Edits to a minibinder against BolA

The starting design was an 86-residue minibinder that lay with its first helix across the cell division protein BolA, from Pseudomonadota. Every structure and outcome here was computed, and none has been tested at the bench.

Target sequence: MTSAGPDLQAVLAERLAALEPARLELIDESHLHAGHAGARGGARHFRVRIVSKQFQGLGTLARHRLVYDCVRDLMPHPIHALAIEAGTPPIEGFS

Starting binder sequence: GPLSEREEEELLQAIALLLFMIENEYERAARDYLEEAIRRLSREMLERLLEAMERAEEEEKRAGNTRAASIARAVVRQLRRKIYGQ

Predicted complex (target, then binder):
């Protein structure tokens, strides 16, 4: 069963499912960028709040690379930029 | 000087996005994003970004990725011009 046509947020979520997130929140922030010259083309900006065990042991740049690898076909169009907040699941007792 | 946690996060996001654009040879997107970053980031952040992009240029050259290296070189040149007026 396919939708009549995927919207961009649903496609983004589908791609990021590859990271098996424990939590995923997508926030369309395109309206916050509407005033600069690049916004005339309808460029989309998303904040990605994602928690995944796959980030464990990775520094911030490596975590961002994993996210970009999942969504490479959506960038640089229609998605101009992502603001990535990438964390790991809670561990019982902080270490 | 030390960057705040917020500044460090913003710097790393800029580095990661530019690396992605360079590696995929998205020259116009890299240029457009860099122009936005230059307006937003402090001088110290731009100096750190420059160091990261210099490393990216060298890595692409060693890998034989001539076009990606050329894009990284253009990014480096633009950052140096902004930071040092050269």
């Amino acid at each position: 069963m396919t939708s009549a046509g995927p919207d961009l947020q649903a496609v983004l979520a589908e791609r990021l499912a590859a990271l098996e997130p424990a939590r995923l929140e997508l926030i369309d922030e395109s309206h916050l960028h509407a005033g600069h010259a690049g916004a005339r083309g309808g460029a989309r900006h998303f904040r990605v709040r994602i928690v995944s065990k796959q980030f464990q042991g990775l520094g911030t740049l490596a975590r961002h690379r994993l996210v970009y690898d999942c969504v490479r076909d959506l960038m640089p169009h229609p998605i101009h930029a992502l603001a990535i907040e990438a964390g790991t699941p809670p561990i019982e007792g902080f270490s | 000087g030390p960057l705040s946690e917020r500044e460090e996060e913003e710097l790393l996001q800029a580095i990661a996005l530019l690396l992605f654009m360079i590696e995929n040879e998205y020259e116009r997107a890299a240029r457009d994003y860099l122009e936005e970053a230059i307006r937003r980031l402090s001088r110290e952040m731009l100096e750190r970004l420059l160091e990261a992009m210099e490393r990216a240029e060298e890595e692409e050259k060693r890998a034989g990725n001539t076009r990606a290296a050329s894009i990284a070189r253009a990014v480096v040149r633009q950052l140096r011009r902004k930071i040092y007026g050269q």

Along the binder's first helix, L12 rested on target T60 and L61, I15 on target L61, and A16 on target H64. Binder Q13 reached a target strand, while binder L17 and F20 shared target Y68. Binder E23 formed a salt bridge with target R65, and binder N24 hydrogen-bonded to target R72. The binder's following loop and second helix met the target's loops. Edits always refer to binder positions, and each was made on the running best, initially the starting design.

Step 1 was Q13M. The glutamine lay against target H64 and A83 and hydrogen-bonded to the backbone of target I84. The prediction for Q13M: a far worse binder. The variant could not be placed reliably on the target. Methionine has no amide to pair with a backbone, which may have been part of the cost.

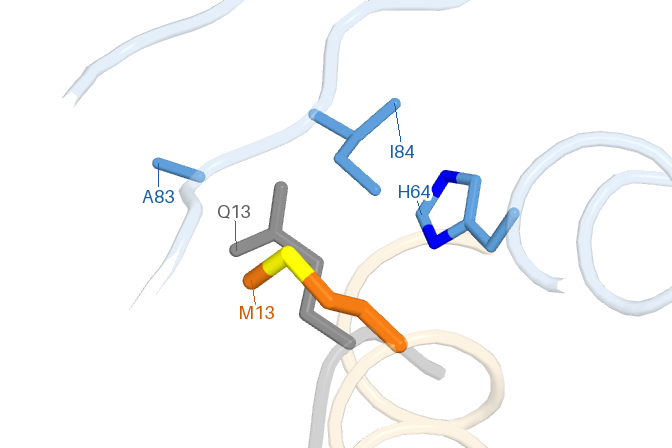
Q13M beside target H64, A83 and I84, with the old side chain gray, the new one orange and target residues blue. In every panel, a dashed line is a polar contact in that particular model; some don't hold up in repeat predictions, and the text doesn't count them.

Step 2, E36F, changed a second-helix glutamate that touched target H36 and hydrogen-bonded to target H80. As modelled, this variant bound about the same, and it was not kept. The phenylalanine lay against target H33 and H36, perhaps trading the hydrogen bond for ring packing of similar worth.

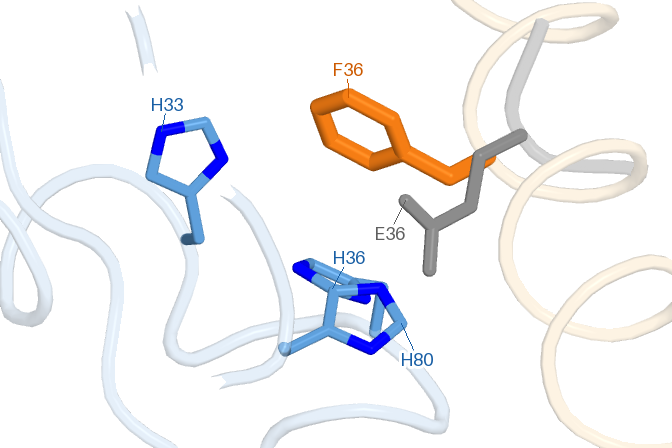
E36F with target H33, H36 and H80.

Step 3, Q13E, put a carboxylate in place of the amide that bonded to the backbone of target I84. Given this edit, the binder was expected to bind worse. The glutamate still touched target H64 and A83, but the hydrogen bond was gone. Glutamate has nearly glutamine's shape yet cannot donate a hydrogen bond when charged, suggesting that the strand needed a donor here.

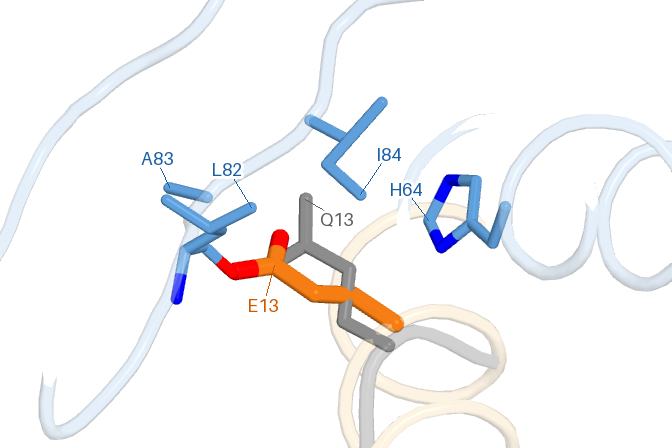
Q13E with target H64, L82, A83 and I84.

Step 4 was A16I+F20H. The alanine had touched target H64, and the phenylalanine target Y68, R72 and M75. The pair's predicted effect was to weaken binding greatly, and no dependable arrangement of the complex emerged. Isoleucine may have crowded a close approach between helices, or histidine may have been too small and polar; the step could not separate the two.

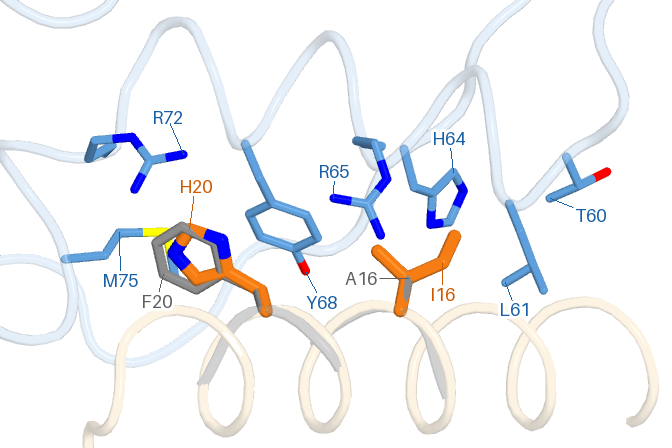
A16I+F20H laid onto the earlier design's pose, near target H64, Y68, R72 and M75.

Step 5, L17F+F20D, changed the leucine against target Y68 and A81 along with the phenylalanine against target Y68, R72 and M75. Adding these edits made modelled binding far weaker and left the binder's position uncertain. A short, charged aspartate seemed a poor substitute on a largely hydrophobic patch, although the extra bulk at position 17 could also have mattered.

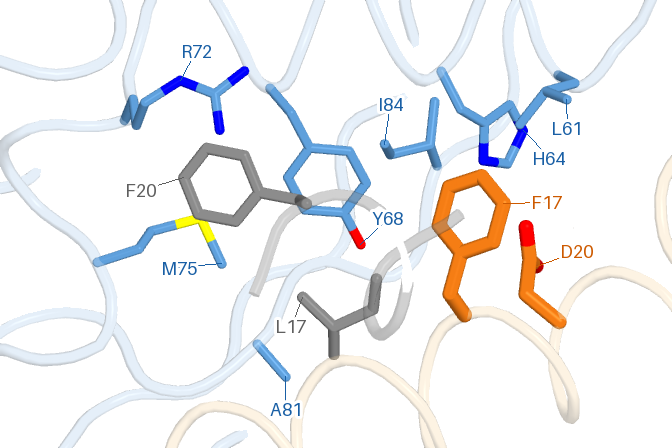
L17F+F20D with target Y68, R72, M75 and A81.

Step 6 was E9D+Q13I. Binder E9, early in the first helix, sat near the like charge of target E85, and binder Q13 held the bond to target I84. The computed result: a far worse binder, with no trustworthy placement. Isoleucine, like methionine, offers no side-chain hydrogen bond to the strand, but the shorter acid was never tested alone.

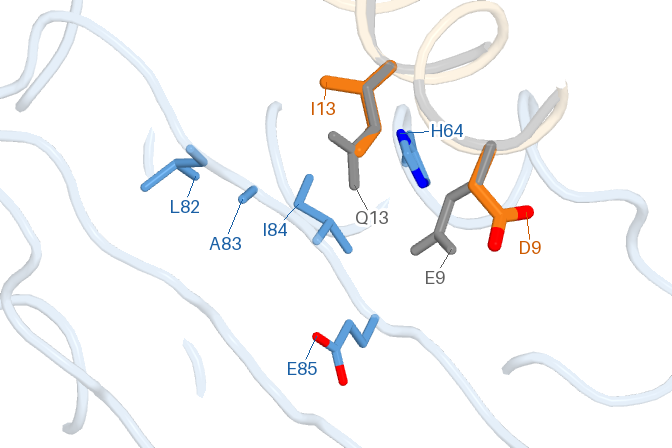
E9D+Q13I laid onto the earlier design's pose, near target H64, A83, I84 and E85.

Step 7, Q13R, replaced the same glutamine between target H64 and A83. The forecast for this variant was that it bound far worse. Its contacts were too uncertain to read. Arginine can donate hydrogen bonds, so a donor alone was apparently insufficient; its length or charge probably did not suit the space.

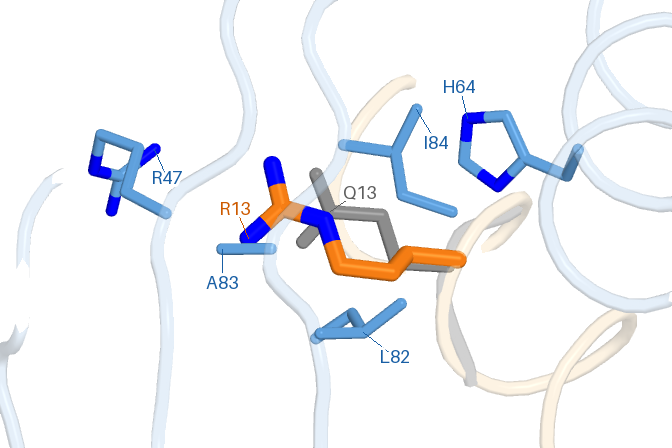
Q13R laid onto the earlier design's pose, near target R47, H64, A83 and I84.

Step 8 was F20I, removing the ring that rested on target Y68, R72 and M75. With isoleucine there, the binder was predicted to bind far worse, and it found no well-defined seat. Being hydrophobic did not appear to be enough. A short, branched side chain probably could not cover the surface that a flat ring had.

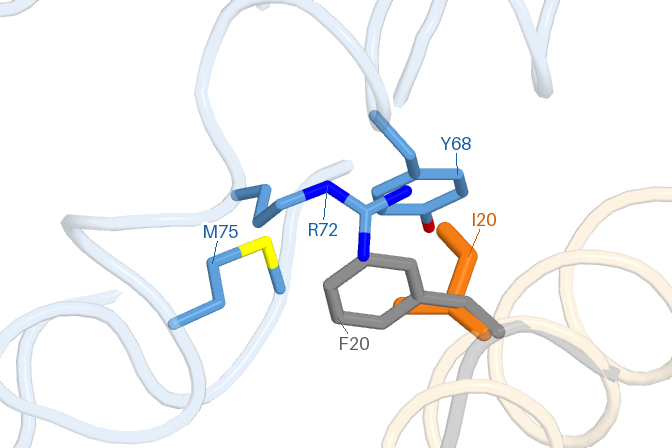
F20I laid onto the earlier design's pose, near target Y68, R72 and M75.

Step 9 was L17M+Y26K. The leucine had contacted target Y68 and A81, and the tyrosine, in the binder's loop, target P76. What the pair did to computed binding was weaken it sharply. Yet methionine kept both neighbours and added target M75 and L82, while lysine still touched target P76. The contacts did not explain the loss.

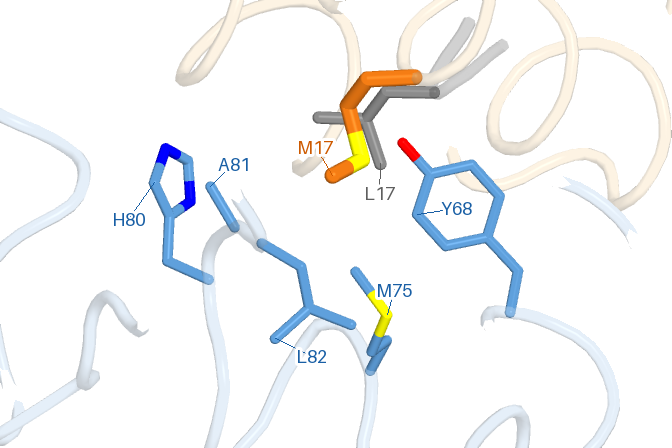
L17M with target Y68, M75, A81 and L82.

Step 10, E36S, shortened the side chain that met target H36 and H80. Adding it made predicted binding little different, so the starting design remained the running best. Serine only grazed target H36, and binder Y26 picked up a contact with target M75. Together with E36F, this suggested that the glutamate's hydrogen bond contributed little.

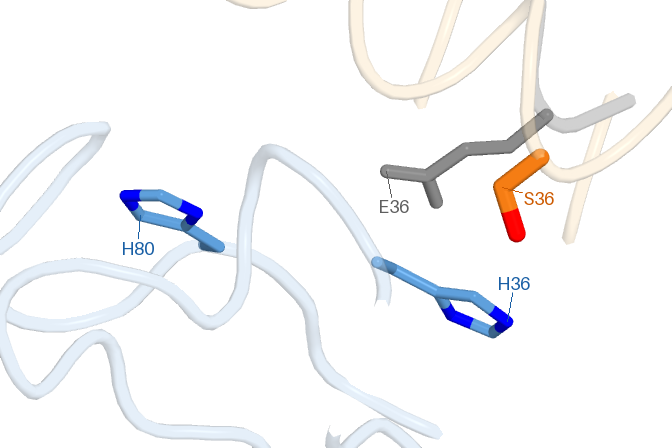
E36S with target H36 and H80.

Step 11 was F20W, again at the ring against target Y68, R72 and M75. The prediction for F20W: a better binder, which became the running best. Tryptophan kept those contacts, reached target R65 and hydrogen-bonded to target D69, although binder Y26 lost touch with target P76. The indole likely supplied the broad aromatic face that isoleucine lacked, with an NH to offer the nearby acid.

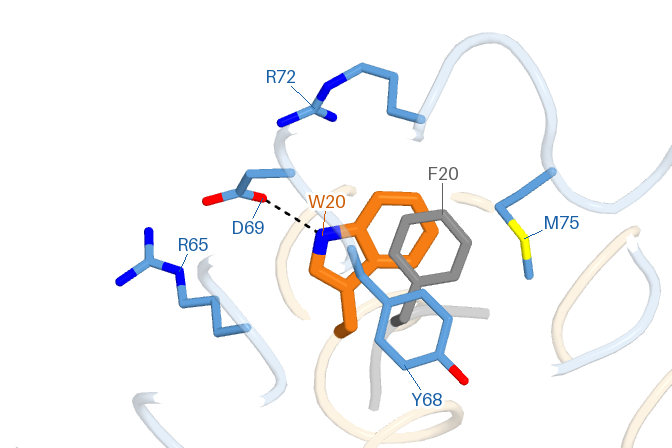
F20W with target R65, Y68, D69, R72 and M75.

Step 12 added L12Y+E23Q to the F20W design. The leucine had sat on target T60 and L61, and the glutamate had paired with target R65. This variant, as modelled, bound far worse. Tyrosine made no lasting contact, and glutamine held target R65 by a hydrogen bond in place of the salt bridge. Binder I15 left target L61, while binder Q13, Y33 and R40 gained contacts with target I84, A81 and H33, respectively. The bulky ring may have shifted the helix, though losing the charge pair could equally have hurt.

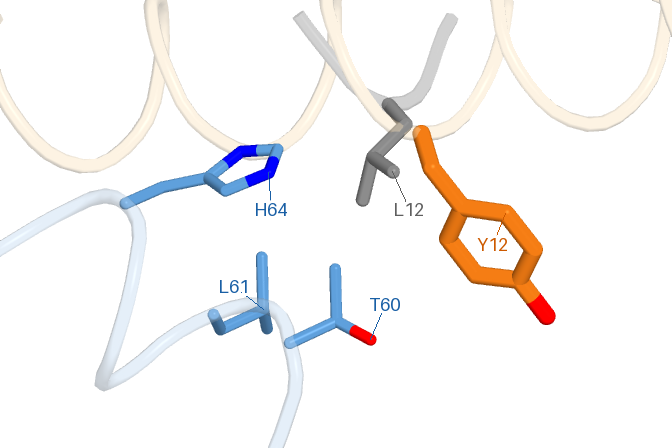
L12Y with target T60, L61 and H64.

Step 13 was W20I+A29Y. The tryptophan had covered the patch around target Y68 and bonded to target D69, and the second-helix alanine had touched target P76. Given both edits, the binder was expected to bind far worse. No reliable docking resulted. This echoed F20I, so losing the ring was a plausible cause, and little could be learned about A29Y.

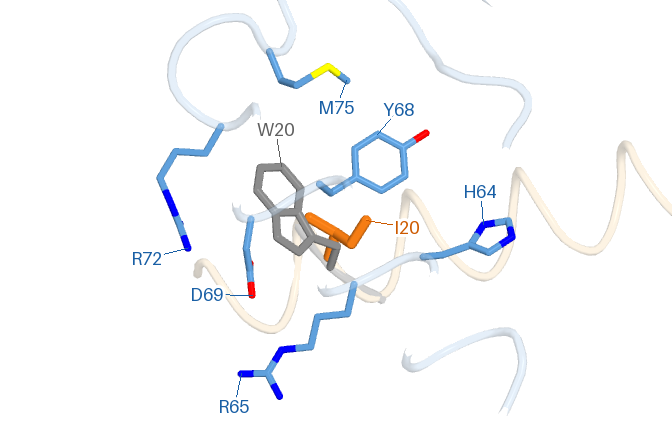
W20I laid onto the earlier design's pose, near target Y68, D69, R72 and M75.

Step 14 was L12I+Q13N. In the running best, the leucine touched target T60 and L61, while the glutamine touched target A83 but no longer showed its backbone hydrogen bond. The pair's predicted effect was to strengthen binding, and both edits were carried forward with F20W. Isoleucine rested on target L61, asparagine kept target A83 and bonded to the backbone of target I84, and binder Y33 met target H80. The shorter amide may have suited the distance to the strand, but neither edit was tried alone.

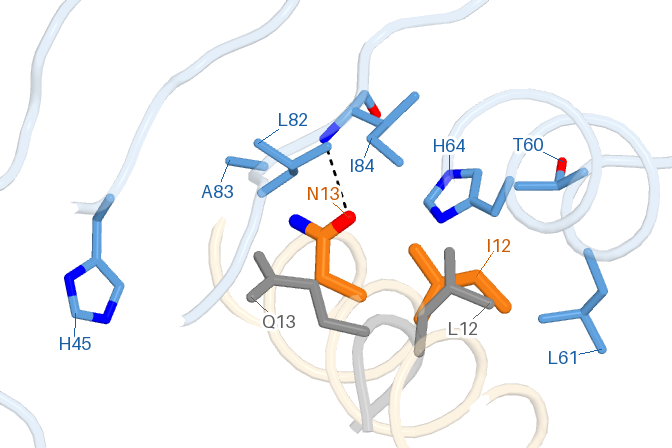
L12I+Q13N with target T60, L61, A83 and I84.

Step 15, N13E, replaced the asparagine that touched target A83 and bonded to target I84. Adding this edit made computed binding weaker, so asparagine stayed. Glutamate remained against target A83 without the hydrogen bond, and binder I12 came away from target L61. As in step 3, the likely problem was an acid standing in for a neutral amide.

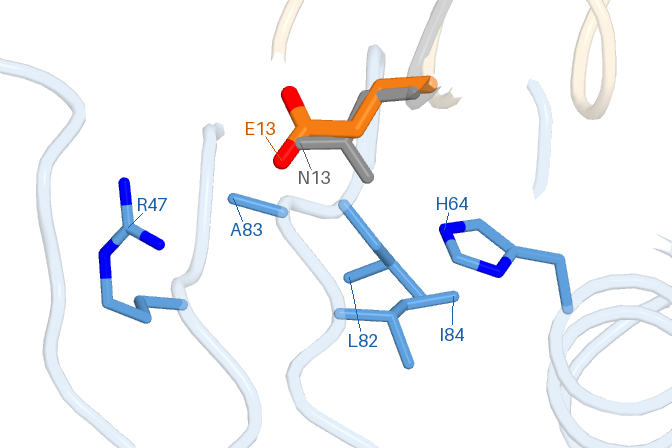
N13E with target R47, H64, A83 and I84.

Step 16 was E9F+Y33I. The glutamate, still near target E85, now formed a salt bridge with target R47, and the second-helix tyrosine touched target H80. The modelled outcome: a worse binder. Phenylalanine lay along target A83, I84 and E85, whereas isoleucine had no consistent partner. Binder I12 and I15 left target L61 as binder L19 reached it, binder Y26 exchanged a hydrogen bond to target R72 for contact with target P76, and binder E60 paired with target R65. The new contacts apparently did not repay those lost, though the blame could not be assigned to one edit.

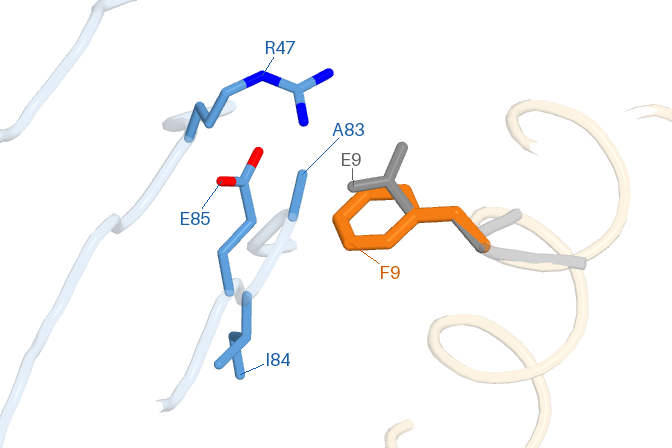
E9F with target R47, A83, I84 and E85.

Step 17, M21Y, changed a first-helix methionine that had no persistent contact with the target. The forecast for this variant was that it bound better, and it became the running best. Tyrosine lay against target P76 and hydrogen-bonded to the backbone of target H80. Binder Y26 traded its bond to target R72 for contact with target P76, and binder E36 gained a hydrogen bond to target H45. Aromatic rings pack well on proline, and this one probably also held its hydroxyl within reach of the loop's backbone.

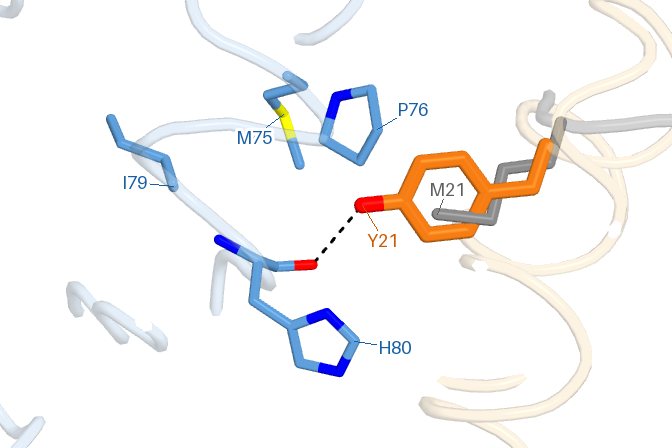
M21Y with target M75, P76, I79 and H80.

Step 18 was E9Q+L17W. The glutamate had paired with target R47 and lain against target E85, and the leucine had touched target Y68 and A81. With these edits, the binder was predicted to bind far worse, and its place on the target became unclear. Tryptophan may have been too large for the leucine's space, while glutamine gave up the salt bridge along with any repulsion. Neither edit was kept.

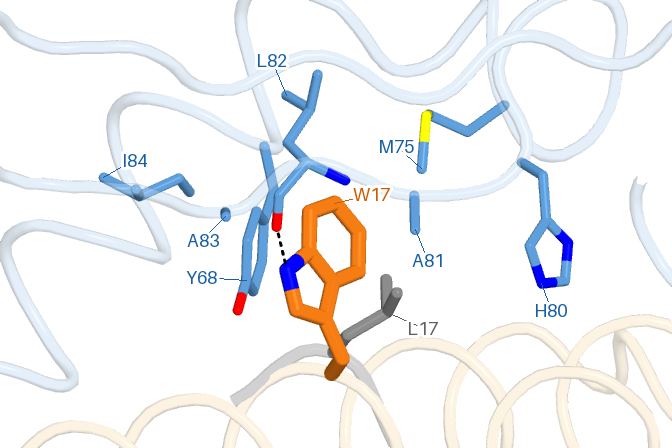
L17W with target Y68, M75, A81 and L82.

The overall best was the design from step 17, L12I+Q13N+F20W+M21Y. It was predicted to bind far better than the start, with a confidently modelled interface.

Final binder sequence: GPLSEREEEELINAIALLLWYIENEYERAARDYLEEAIRRLSREMLERLLEAMERAEEEEKRAGNTRAASIARAVVRQLRRKIYGQ

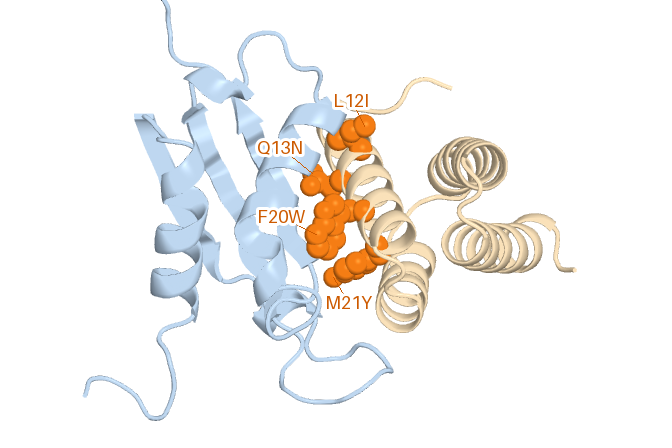
The whole final complex, with the target pale blue, the binder pale orange and side chains that differ from the start as orange spheres.

Taken together, the predictions favored a helix that combined hydrophobic packing with well-placed hydrogen bonds. The clearest preferences were tryptophan at binder position 20, covering target Y68, R72 and M75 and bonding to target D69, and tyrosine at position 21, meeting target P76 and the backbone of target H80. Position 13 favored a neutral amide facing the backbone of target I84, with asparagine alongside binder I12 the best combination tried.

Around these, the favored design held aliphatic side chains at binder positions 12 and 15 on target L61, alanine at 16 against target H64, and leucine at 17 against target Y68 and A81. Its glutamates at 9 and 23 paired with target R47 and R65. These preferences were less certain, since position 15 was never varied and the others changed only in paired edits. Binder position 36 tolerated both a large ring and a small polar group.

The predictions argued against methionine, glutamate or arginine at binder position 13, and against giving up the large aromatic ring at 20. More tentatively, they disfavored added bulk at binder positions 12, 16 and 17, and removal of the acids that faced the target's arginines.